Target, a DUF7758 domain-containing protein from Spirurina: MRRKVIFASVVFFFKYFPFKGDNWNANDLFRFQYGCFDGVEADELREICEEWLNRLYAIPKKYCYLAWYASAIYACFYRIAPLITDIDDKKDLWQDVKREYAEIMQMGRRIWRRPTHPSRLRVVYDLGMLCVRFNELHVSS

Starting design, a 65-residue minibinder: MEKIDELIDIIVEDAKELLKAGNIEAVNVLLAILEFIKKDFADIPSIKEKAEEGEKEIKKLKKES

Backbone model:
């Protein structure tokens, strides 16, 4: 039930927003959103996450459902972080995280005006989780 | 570079709003995010100082609430 509703939201998103990848399809989006990455080789998973991130970066956030965007980009950031072993690449990724969350949180203040709005809180908690995940990777090296 | 300054500003403002709303858990998450930013930018004094100032302001307001 939940997958069906979210899948329909993703399909609707691609119908109404012109940022199309010729190689994108609903299955790829579903795999990013809902954790169907078990058994995928690390190099393939990194390529998928990078492609997804590049397309998300290109979407003007004013043209998308912000809650969906925040969920999708969080899933990509969370999954790609441990796949990047080069420290300079990891620093670049972290810069992307900070840029995206500054934009998401700024828009969220206008769209979800209540500070306790569930979507605003989810963005806060997700950013907090990304901080932990990146710190764990820094500590291990 | 400008985006990290904006992020710090937004974090501080969101924390103030969350304090008024009584959601201390979310305020503590925002403080943890500031601590990470502080460490991540320890070698850039202007950003580190901005994050430290924001952290102090939130902690002061939290103590007063």
């Amino acid at each position: 039930m939940r997958r069906k509703v979210i899948f329909a939201s993703v399909v609707f998103f691609f119908k109404y927003f012109p940022f199309k990848g010729d190689n994108w399809n609903a299955n790829d989006l579903f795999r990013f959103q809902y954790g169907c990455f078990d058994g995928v080789e690390a190099d393939e998973l990194r390529e998928i996450c990078e492609e997804w991130l590049n397309r998300l970066y290109a979407i003007p956030k004013k043209y998308c459902y912000l809650a969906w965007y925040a969920s999708a980009i969080y899933a990509c950031f969370y999954r790609i972080a441990p796949l990047i072993t080069d420290i300079d690449d990891k620093k670049d990724l972290w810069q992307d995280v900070k840029r995206e969350y500054a934009e998401i949180m700024q828009m969220g203040r206008r769209i979800w005006r209540r500070p306790t709005h569930p979507s605003r809180l989810r963005v806060v908690y997700d950013l907090g989780m990304l901080c932990v995940r990146f710190n764990e990777l820094h500590v291990s090296s | 570079m400008e985006k990290i300054d904006e992020l710090i500003d937004i974090i501080v403002e969101d924390a103030k709003e969350l304090l008024k709303a009584g959601n201390i858990e979310a305020v503590n998450v925002l403080l943890a995010i500031l601590e990470f930013i502080k460490k991540d930018f320890a070698d850039i004094p202007s950003i580190k100082e901005k994050a430290e100032e924001g952290e102090k302001e939130i902690k002061k307001l939290k103590k007063e609430s």

The site is mostly helical, running from target Trp94 to Asn135 and including a loop at Pro115 and Thr116. All replacements are in the binder, and every residue numbered above 65 belongs to the target. Binder helix 1 lays hydrophobic side chains against Lys98, Ala102, Met105 and the loop, and forms salt bridges with Glu103, Arg109 and Arg120. Helix 2 covers the stretch from Val124 to Asn135 and reaches Trp94 and Lys98. All structures and outcomes are computed, and none has been measured by experiment.

## Trial 1: position 10

With Ile10Thr, the binder likely ranks far below the starting design. Ile10, on helix 1, rests against target Ala102, Met105 and Gln106, whereas the variant cannot be placed reliably. Threonine keeps the branched shape but is smaller and carries a hydroxyl, which may suit this largely nonpolar patch poorly.

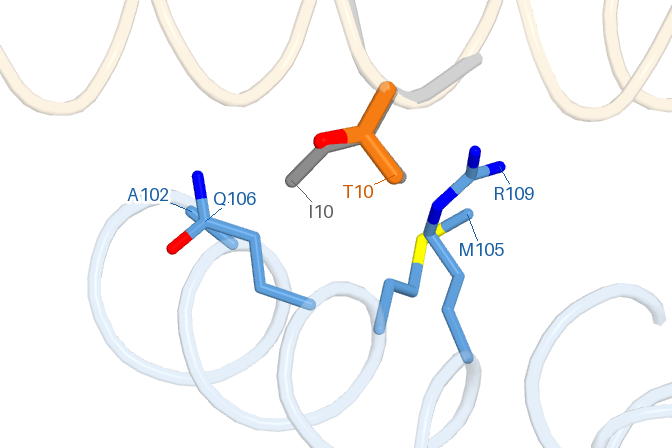
Ile10Thr near target Ala102, Met105, Gln106 and Arg109, with the old side chain gray, the new one orange and target residues blue. These views use one predicted model apiece and draw its polar contacts as dashes; a bond that most other predictions lack is treated as absent in the text.

## Trial 2: positions 25, 30 and 33

Glu25Ala + Leu30Gln + Ile33Val merits attention because it is predicted to impair binding severely. On helix 2, Glu25 grazes target Tyr125, Leu30 meets Val124, and Ile33 covers Leu127, Gly128 and Cys131. No dependable binding mode remains. Thinner hydrophobic coverage is a plausible cause, although no single replacement can be blamed.

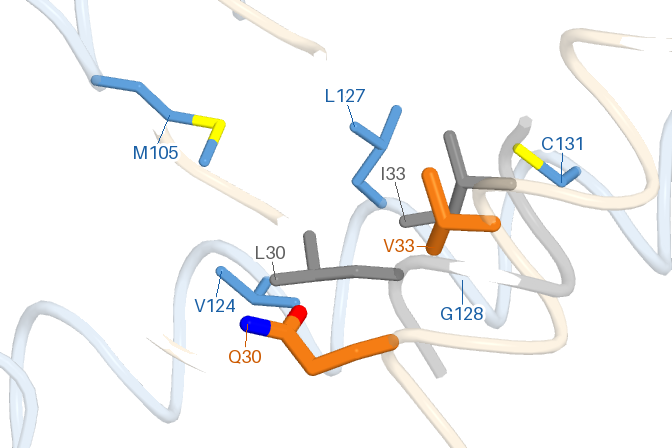
Leu30Gln and Ile33Val with target Met105, Val124, Leu127, Gly128 and Cys131.

## Trial 3: position 18

With the starting design as the baseline, Leu18Phe sharply lowers predicted affinity. Leu18, on helix 1, nestles against target Pro115 and Thr116, while the variant's placement is uncertain. A rigid aromatic ring may be too bulky beside this loop.

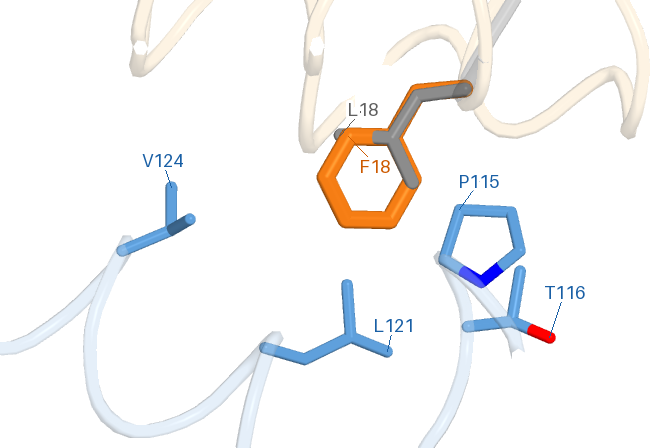
Leu18Phe overlaid on the earlier pose, near target Pro115, Thr116, Leu121 and Val124.

## Trial 4: position 10

With Ile10Glu, the binder is expected to fall far below the starting design, and no reliable complex emerges. The replacement puts a carboxylate where isoleucine covers target Ala102, Met105 and Gln106. Together with the threonine result, this suggests that the patch needs a nonpolar partner.

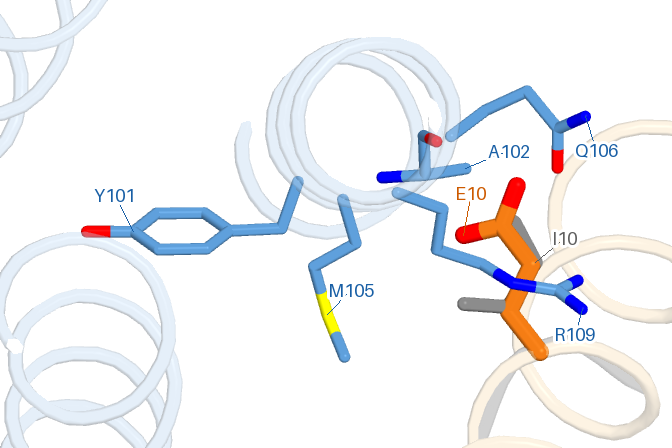
Ile10Glu overlaid on the earlier pose, near target Ala102, Met105, Gln106 and Arg109.

## Trial 5: position 26

Ala26Leu is of interest because it greatly weakens modelled binding. Ala26, on helix 2, only brushes target Leu121, Val124 and Tyr125, and leucine leaves the binding mode unresolved. Light contact need not imply spare room, and the larger side chain may hold the surfaces apart.

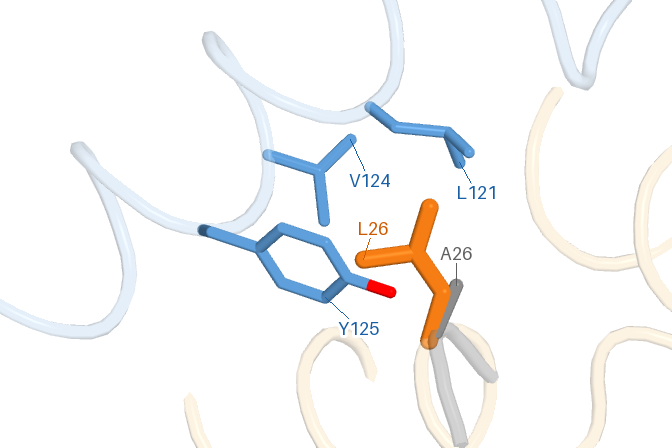
Ala26Leu overlaid on the earlier pose, near target Leu121, Val124 and Tyr125.

## Trial 6: position 33

Relative to the starting design, Ile33Leu causes a large drop in predicted affinity. Ile33 fits against target Leu127, Gly128 and Cys131, but its isomer gives no trustworthy pose. Size and hydrophobicity hardly change, so the position of the branch probably matters.

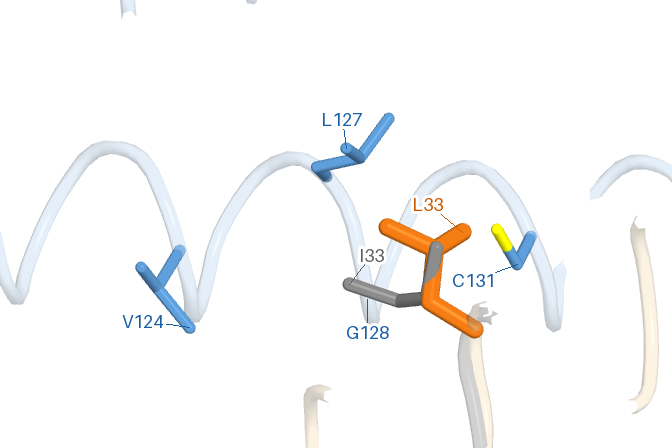
Ile33Leu overlaid on the earlier pose, near target Val124, Leu127, Gly128 and Cys131.

## Trial 7: positions 10, 26 and 41

With Ile10Leu + Ala26Met + Phe41Ile, the binder likely ranks below the starting design. The replacements reshape the contact with target Met105, add bulk beside Tyr125 and remove the ring that lies against Lys98. The variant's pose is uncertain. Crowding at position 26 would agree with trial 5, but the effects cannot be separated.

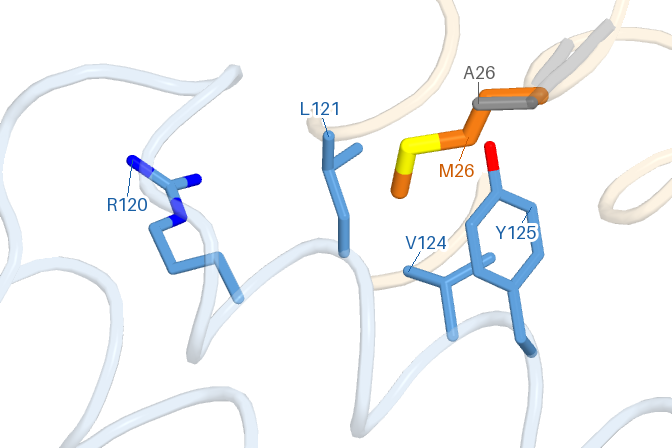
Ala26Met overlaid on the earlier pose, near target Arg120, Leu121, Val124 and Tyr125.

## Trial 8: position 14

Asp14Gln deserves a look because it is computed to impair binding severely. Asp14, on helix 1, forms salt bridges with target Arg109 and Arg120, and the variant finds no convincing placement. Glutamine can hydrogen-bond but is neutral and longer, so the arginines probably need the charge, the shorter reach or both.

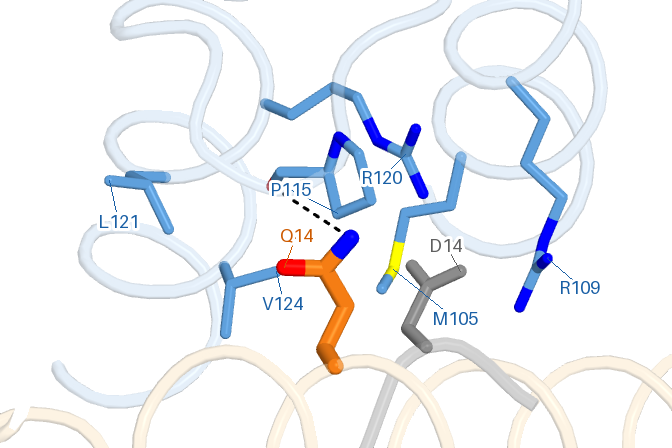
Asp14Gln with target Met105, Arg109, Pro115 and Arg120.

## Trial 9: position 37

With the starting design as the baseline, Ile37Leu greatly raises predicted affinity. Ile37, on helix 2, has no persistent target contact, and Leu37 only grazes target Lys98. Elsewhere, binder Ala26 settles against Tyr125. These modest changes hardly explain the gain, though leucine's greater helix propensity or different packing may seat helix 2 better. The variant becomes the best design so far.

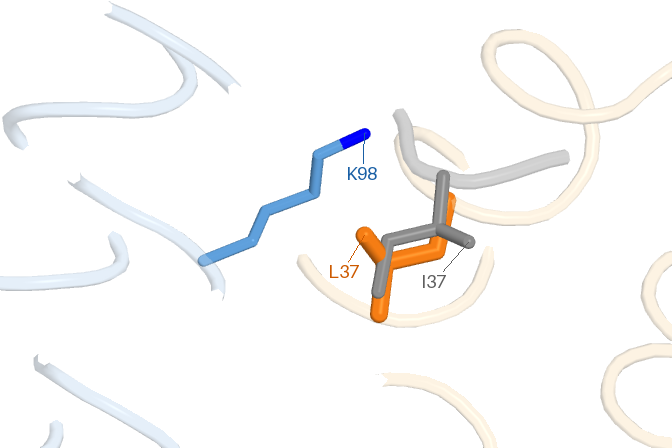
Ile37Leu with target Lys98.

## Trial 10: position 32

With Ala32Val, the binder is expected to rank below the best design so far. Neither residue makes lasting contact with the target, so the interface offers no explanation. Valine's lower helix propensity could unsettle helix 2.

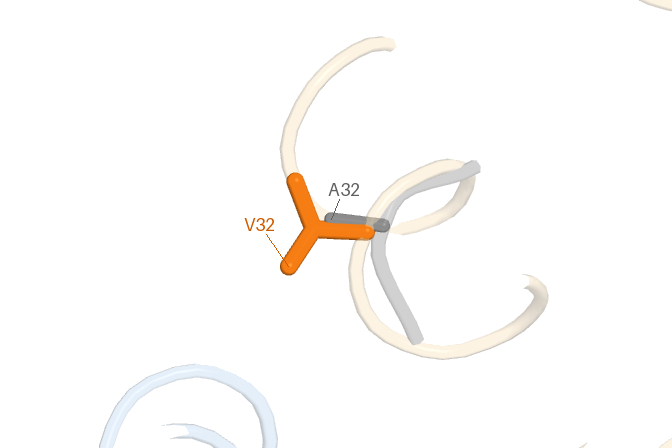
Ala32Val, with no target residue close enough to be drawn.

## Trial 11: position 30

Leu30Phe is notable because it is predicted to weaken binding greatly relative to the best design so far. Leu30 sits against target Val124, and phenylalanine leaves the complex poorly defined. As at position 18, a ring may not fit the space that leucine occupies.

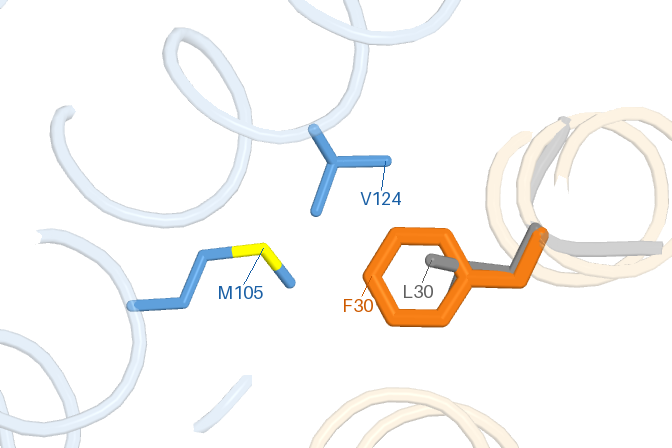
Leu30Phe overlaid on the earlier pose, near target Met105 and Val124.

## Trial 12: positions 26, 36 and 40

Against the best design so far, Ala26Tyr + Phe36Ile + Asp40Tyr sharply lowers computed affinity. Beforehand, Ala26 contacts target Tyr125, Phe36 lies across Trp94, Cys131 and Asn135, and Asp40 makes a hydrogen bond to Trp94 and a salt bridge with Lys98. Afterwards, no pose is credible. Bulk at position 26 and the missing charge at 40 are both possible causes.

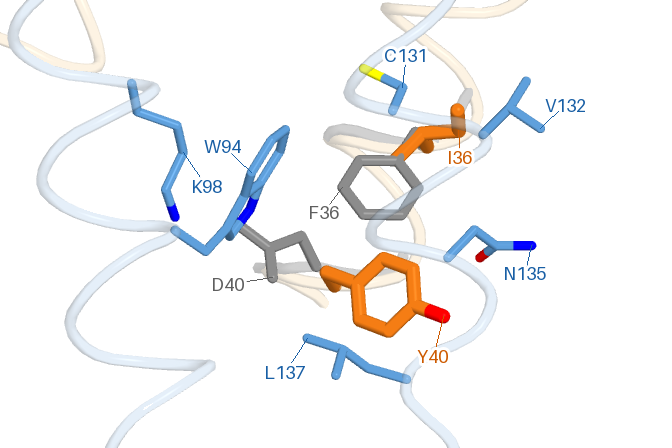
Phe36Ile and Asp40Tyr overlaid on the earlier pose, near target Trp94, Lys98, Cys131 and Asn135.

## Trial 13: position 26

With Ala26Gly, the binder likely ranks below the best design so far. The packing against target Tyr125 dwindles to a glancing contact, and glycine may also loosen the helix. Since the larger residues fare poorly too, a methyl group appears to match the available space.

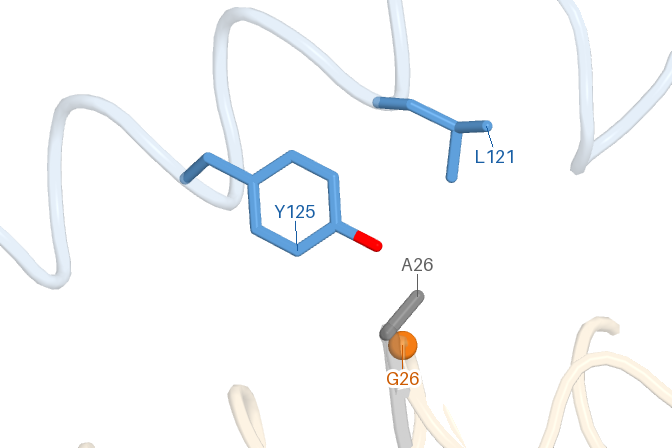
Ala26Gly with target Leu121 and Tyr125.

## Trial 14: position 11

Ile11Tyr warrants attention because it severely impairs modelled binding relative to the best design so far. Ile11, on helix 1, just reaches target Met105, whereas Tyr11 presses against Met105 and Leu127. Binder Leu7 gains contact with Met105 while Ile10 loses it. The ring may disturb its neighbors' fit, so added contact is not necessarily a benefit.

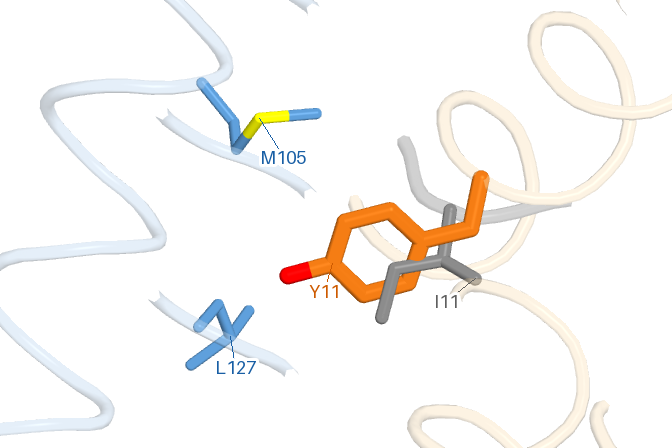
Ile11Tyr with target Met105 and Leu127.

## Trial 15: position 41

With the best design so far as the baseline, Phe41Tyr raises predicted affinity. The ring on helix 2 stays against target Lys98 and now also hydrogen-bonds to it, although binder Ile4 loses contact with that lysine. Tyrosine plausibly suits both the aliphatic stem and the polar groups of lysine. The replacement is carried forward with Leu37.

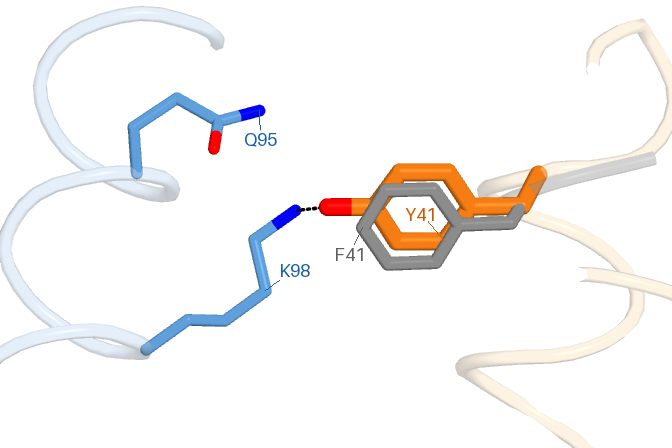
Phe41Tyr with target Gln95 and Lys98.

## Trial 16: position 36

With Phe36Glu, the binder likely ranks alongside the best design so far. Glu36 keeps the contact with target Cys131 but gives up Trp94 and Asn135, while binder Lys3 gains packing against Glu103. The aromatic ring thus seems dispensable here. The replacement is not retained.

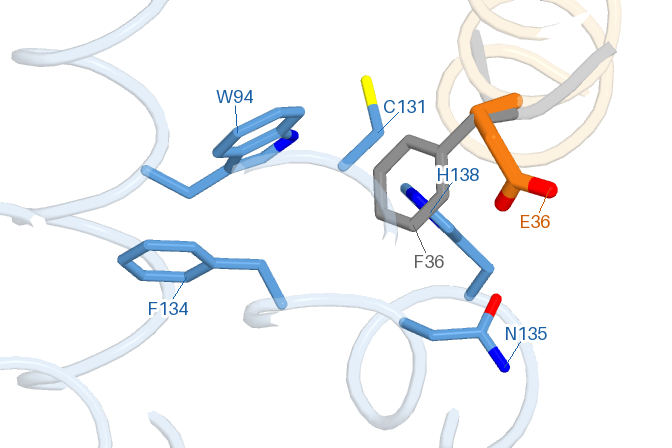
Phe36Glu with target Trp94, Cys131, Phe134, Asn135 and His138.

## Trial 17: positions 7, 18 and 33

Leu7Asp + Leu18Val + Ile33Val is worth examining because it is expected to bind far more weakly than the best design so far. Leu7 ordinarily meets target Lys98 and Ala102, Leu18 meets Pro115, Thr116 and Leu121, and Ile33 meets Leu127, Gly128 and Cys131. The variant cannot be positioned with confidence. Each replacement removes hydrophobic surface, and any of them could be responsible.

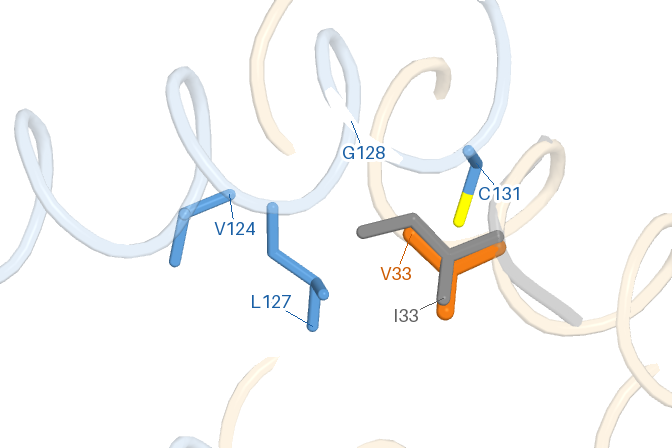
Ile33Val overlaid on the earlier pose, near target Val124, Leu127, Gly128 and Cys131.

## Trial 18: positions 7, 10 and 36

Relative to the best design so far, Leu7Trp + Ile10Val + Phe36Gln increases predicted affinity. Trp7 keeps leucine's contacts with target Lys98 and Ala102 and extends to Tyr101, Met105 and Leu127. Val10 stays on Met105 and trades Gln106 for Arg109, while Gln36 preserves the contacts with Trp94, Cys131 and Asn135.

Elsewhere, binder Asn23 gains a hydrogen bond to Tyr125. The Lys3 salt bridge with Glu103 disappears, as does the packing of Ile33 on Gly128 and of Tyr41 on Lys98. The broad indole may fill the space between the target helices, with valine making room while remaining nonpolar, but no variant isolates these contributions. All three replacements are carried forward.

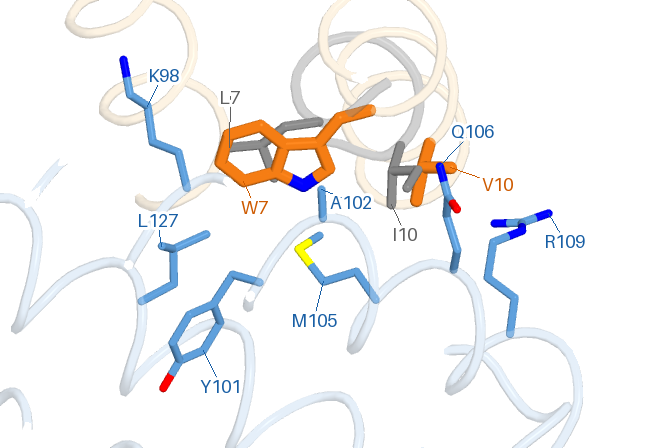
Leu7Trp and Ile10Val with target Lys98, Tyr101, Ala102, Met105, Arg109 and Leu127.

## Trial 19: positions 21, 36 and 37

With Ala21Gln + Gln36Thr + Leu37Glu, the binder likely ranks below the best design so far. Gln21 lies against target Pro115 and Thr116, where alanine only skims Thr116. Thr36 keeps Cys131 and Asn135 but loses Trp94, and Glu37 turns a faint contact with Lys98 into a salt bridge.

Binder Ile11 and Asp14 gain contact with Met105 as Trp7 loses it, Val10 exchanges packing on Arg109 for a backbone hydrogen bond, and Asn23 releases Tyr125. The new contacts apparently fail to offset the shifted fit, though the responsible replacement is unknown. None is retained.

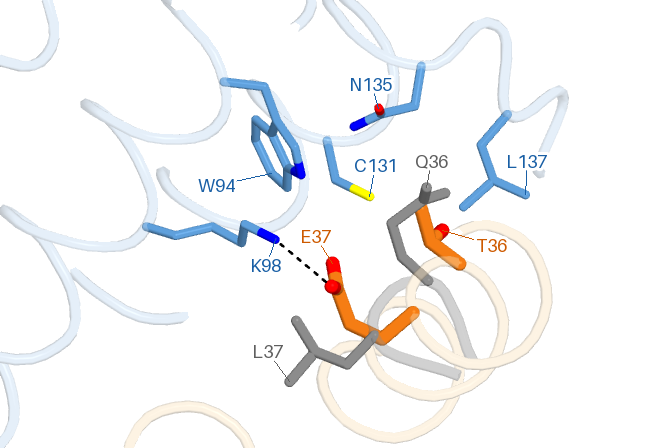
Gln36Thr and Leu37Glu with target Trp94, Lys98, Cys131 and Asn135.

## Final design

The best design overall comes from trial 18 and carries Leu7Trp + Ile10Val + Phe36Gln + Ile37Leu + Phe41Tyr. Its interface is modelled with confidence, and it is predicted to bind far better than the starting design.

Final sequence: MEKIDEWIDVIVEDAKELLKAGNIEAVNVLLAILEQLKKDYADIPSIKEKAEEGEKEIKKLKKES

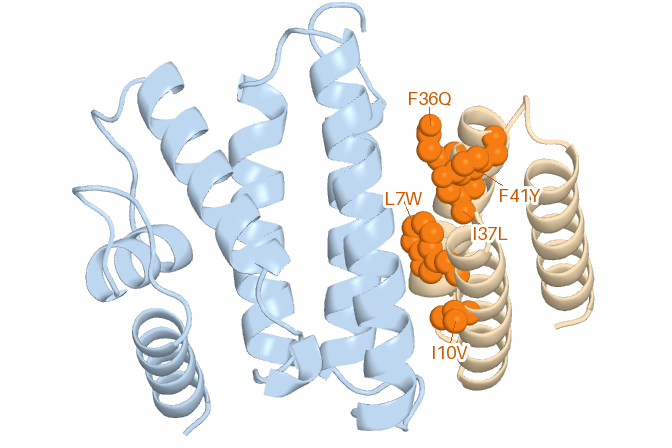
The whole final complex, with the target pale blue, the binder pale orange and side chains that differ from the start as orange spheres.

## What the target wants

The predictions favor a closely fitted hydrophobic center. On binder helix 1, this means a nonpolar residue at position 10 against target Met105 and leucine at 18 against Pro115. Tryptophan at 7 spans Tyr101, Met105 and Leu127, although its support comes only in combination with Val10 and Gln36. On helix 2, the preferred residues are alanine at 26 against Tyr125, leucine at 30 against Val124 and isoleucine at 33 against Leu127 and Cys131. Leucine at 37 gives the largest predicted gain despite little direct contact.

Around this center, the models favor aspartate at 14 facing Arg109 and Arg120, and tyrosine at 41 hydrogen-bonding to Lys98. Glu17 pairs with the same arginines and Asp40 with Lys98, though neither is tested alone. Position 36 tolerates a polar or acidic side chain.

The predictions argue against polar residues at 10, aromatic rings at 11, 18 or 30, and loss of the charge at 14. They also disfavor enlarging or removing the methyl group at 26, leucine at 33 and valine at 32. Across this site, shape appears to matter more than added contact.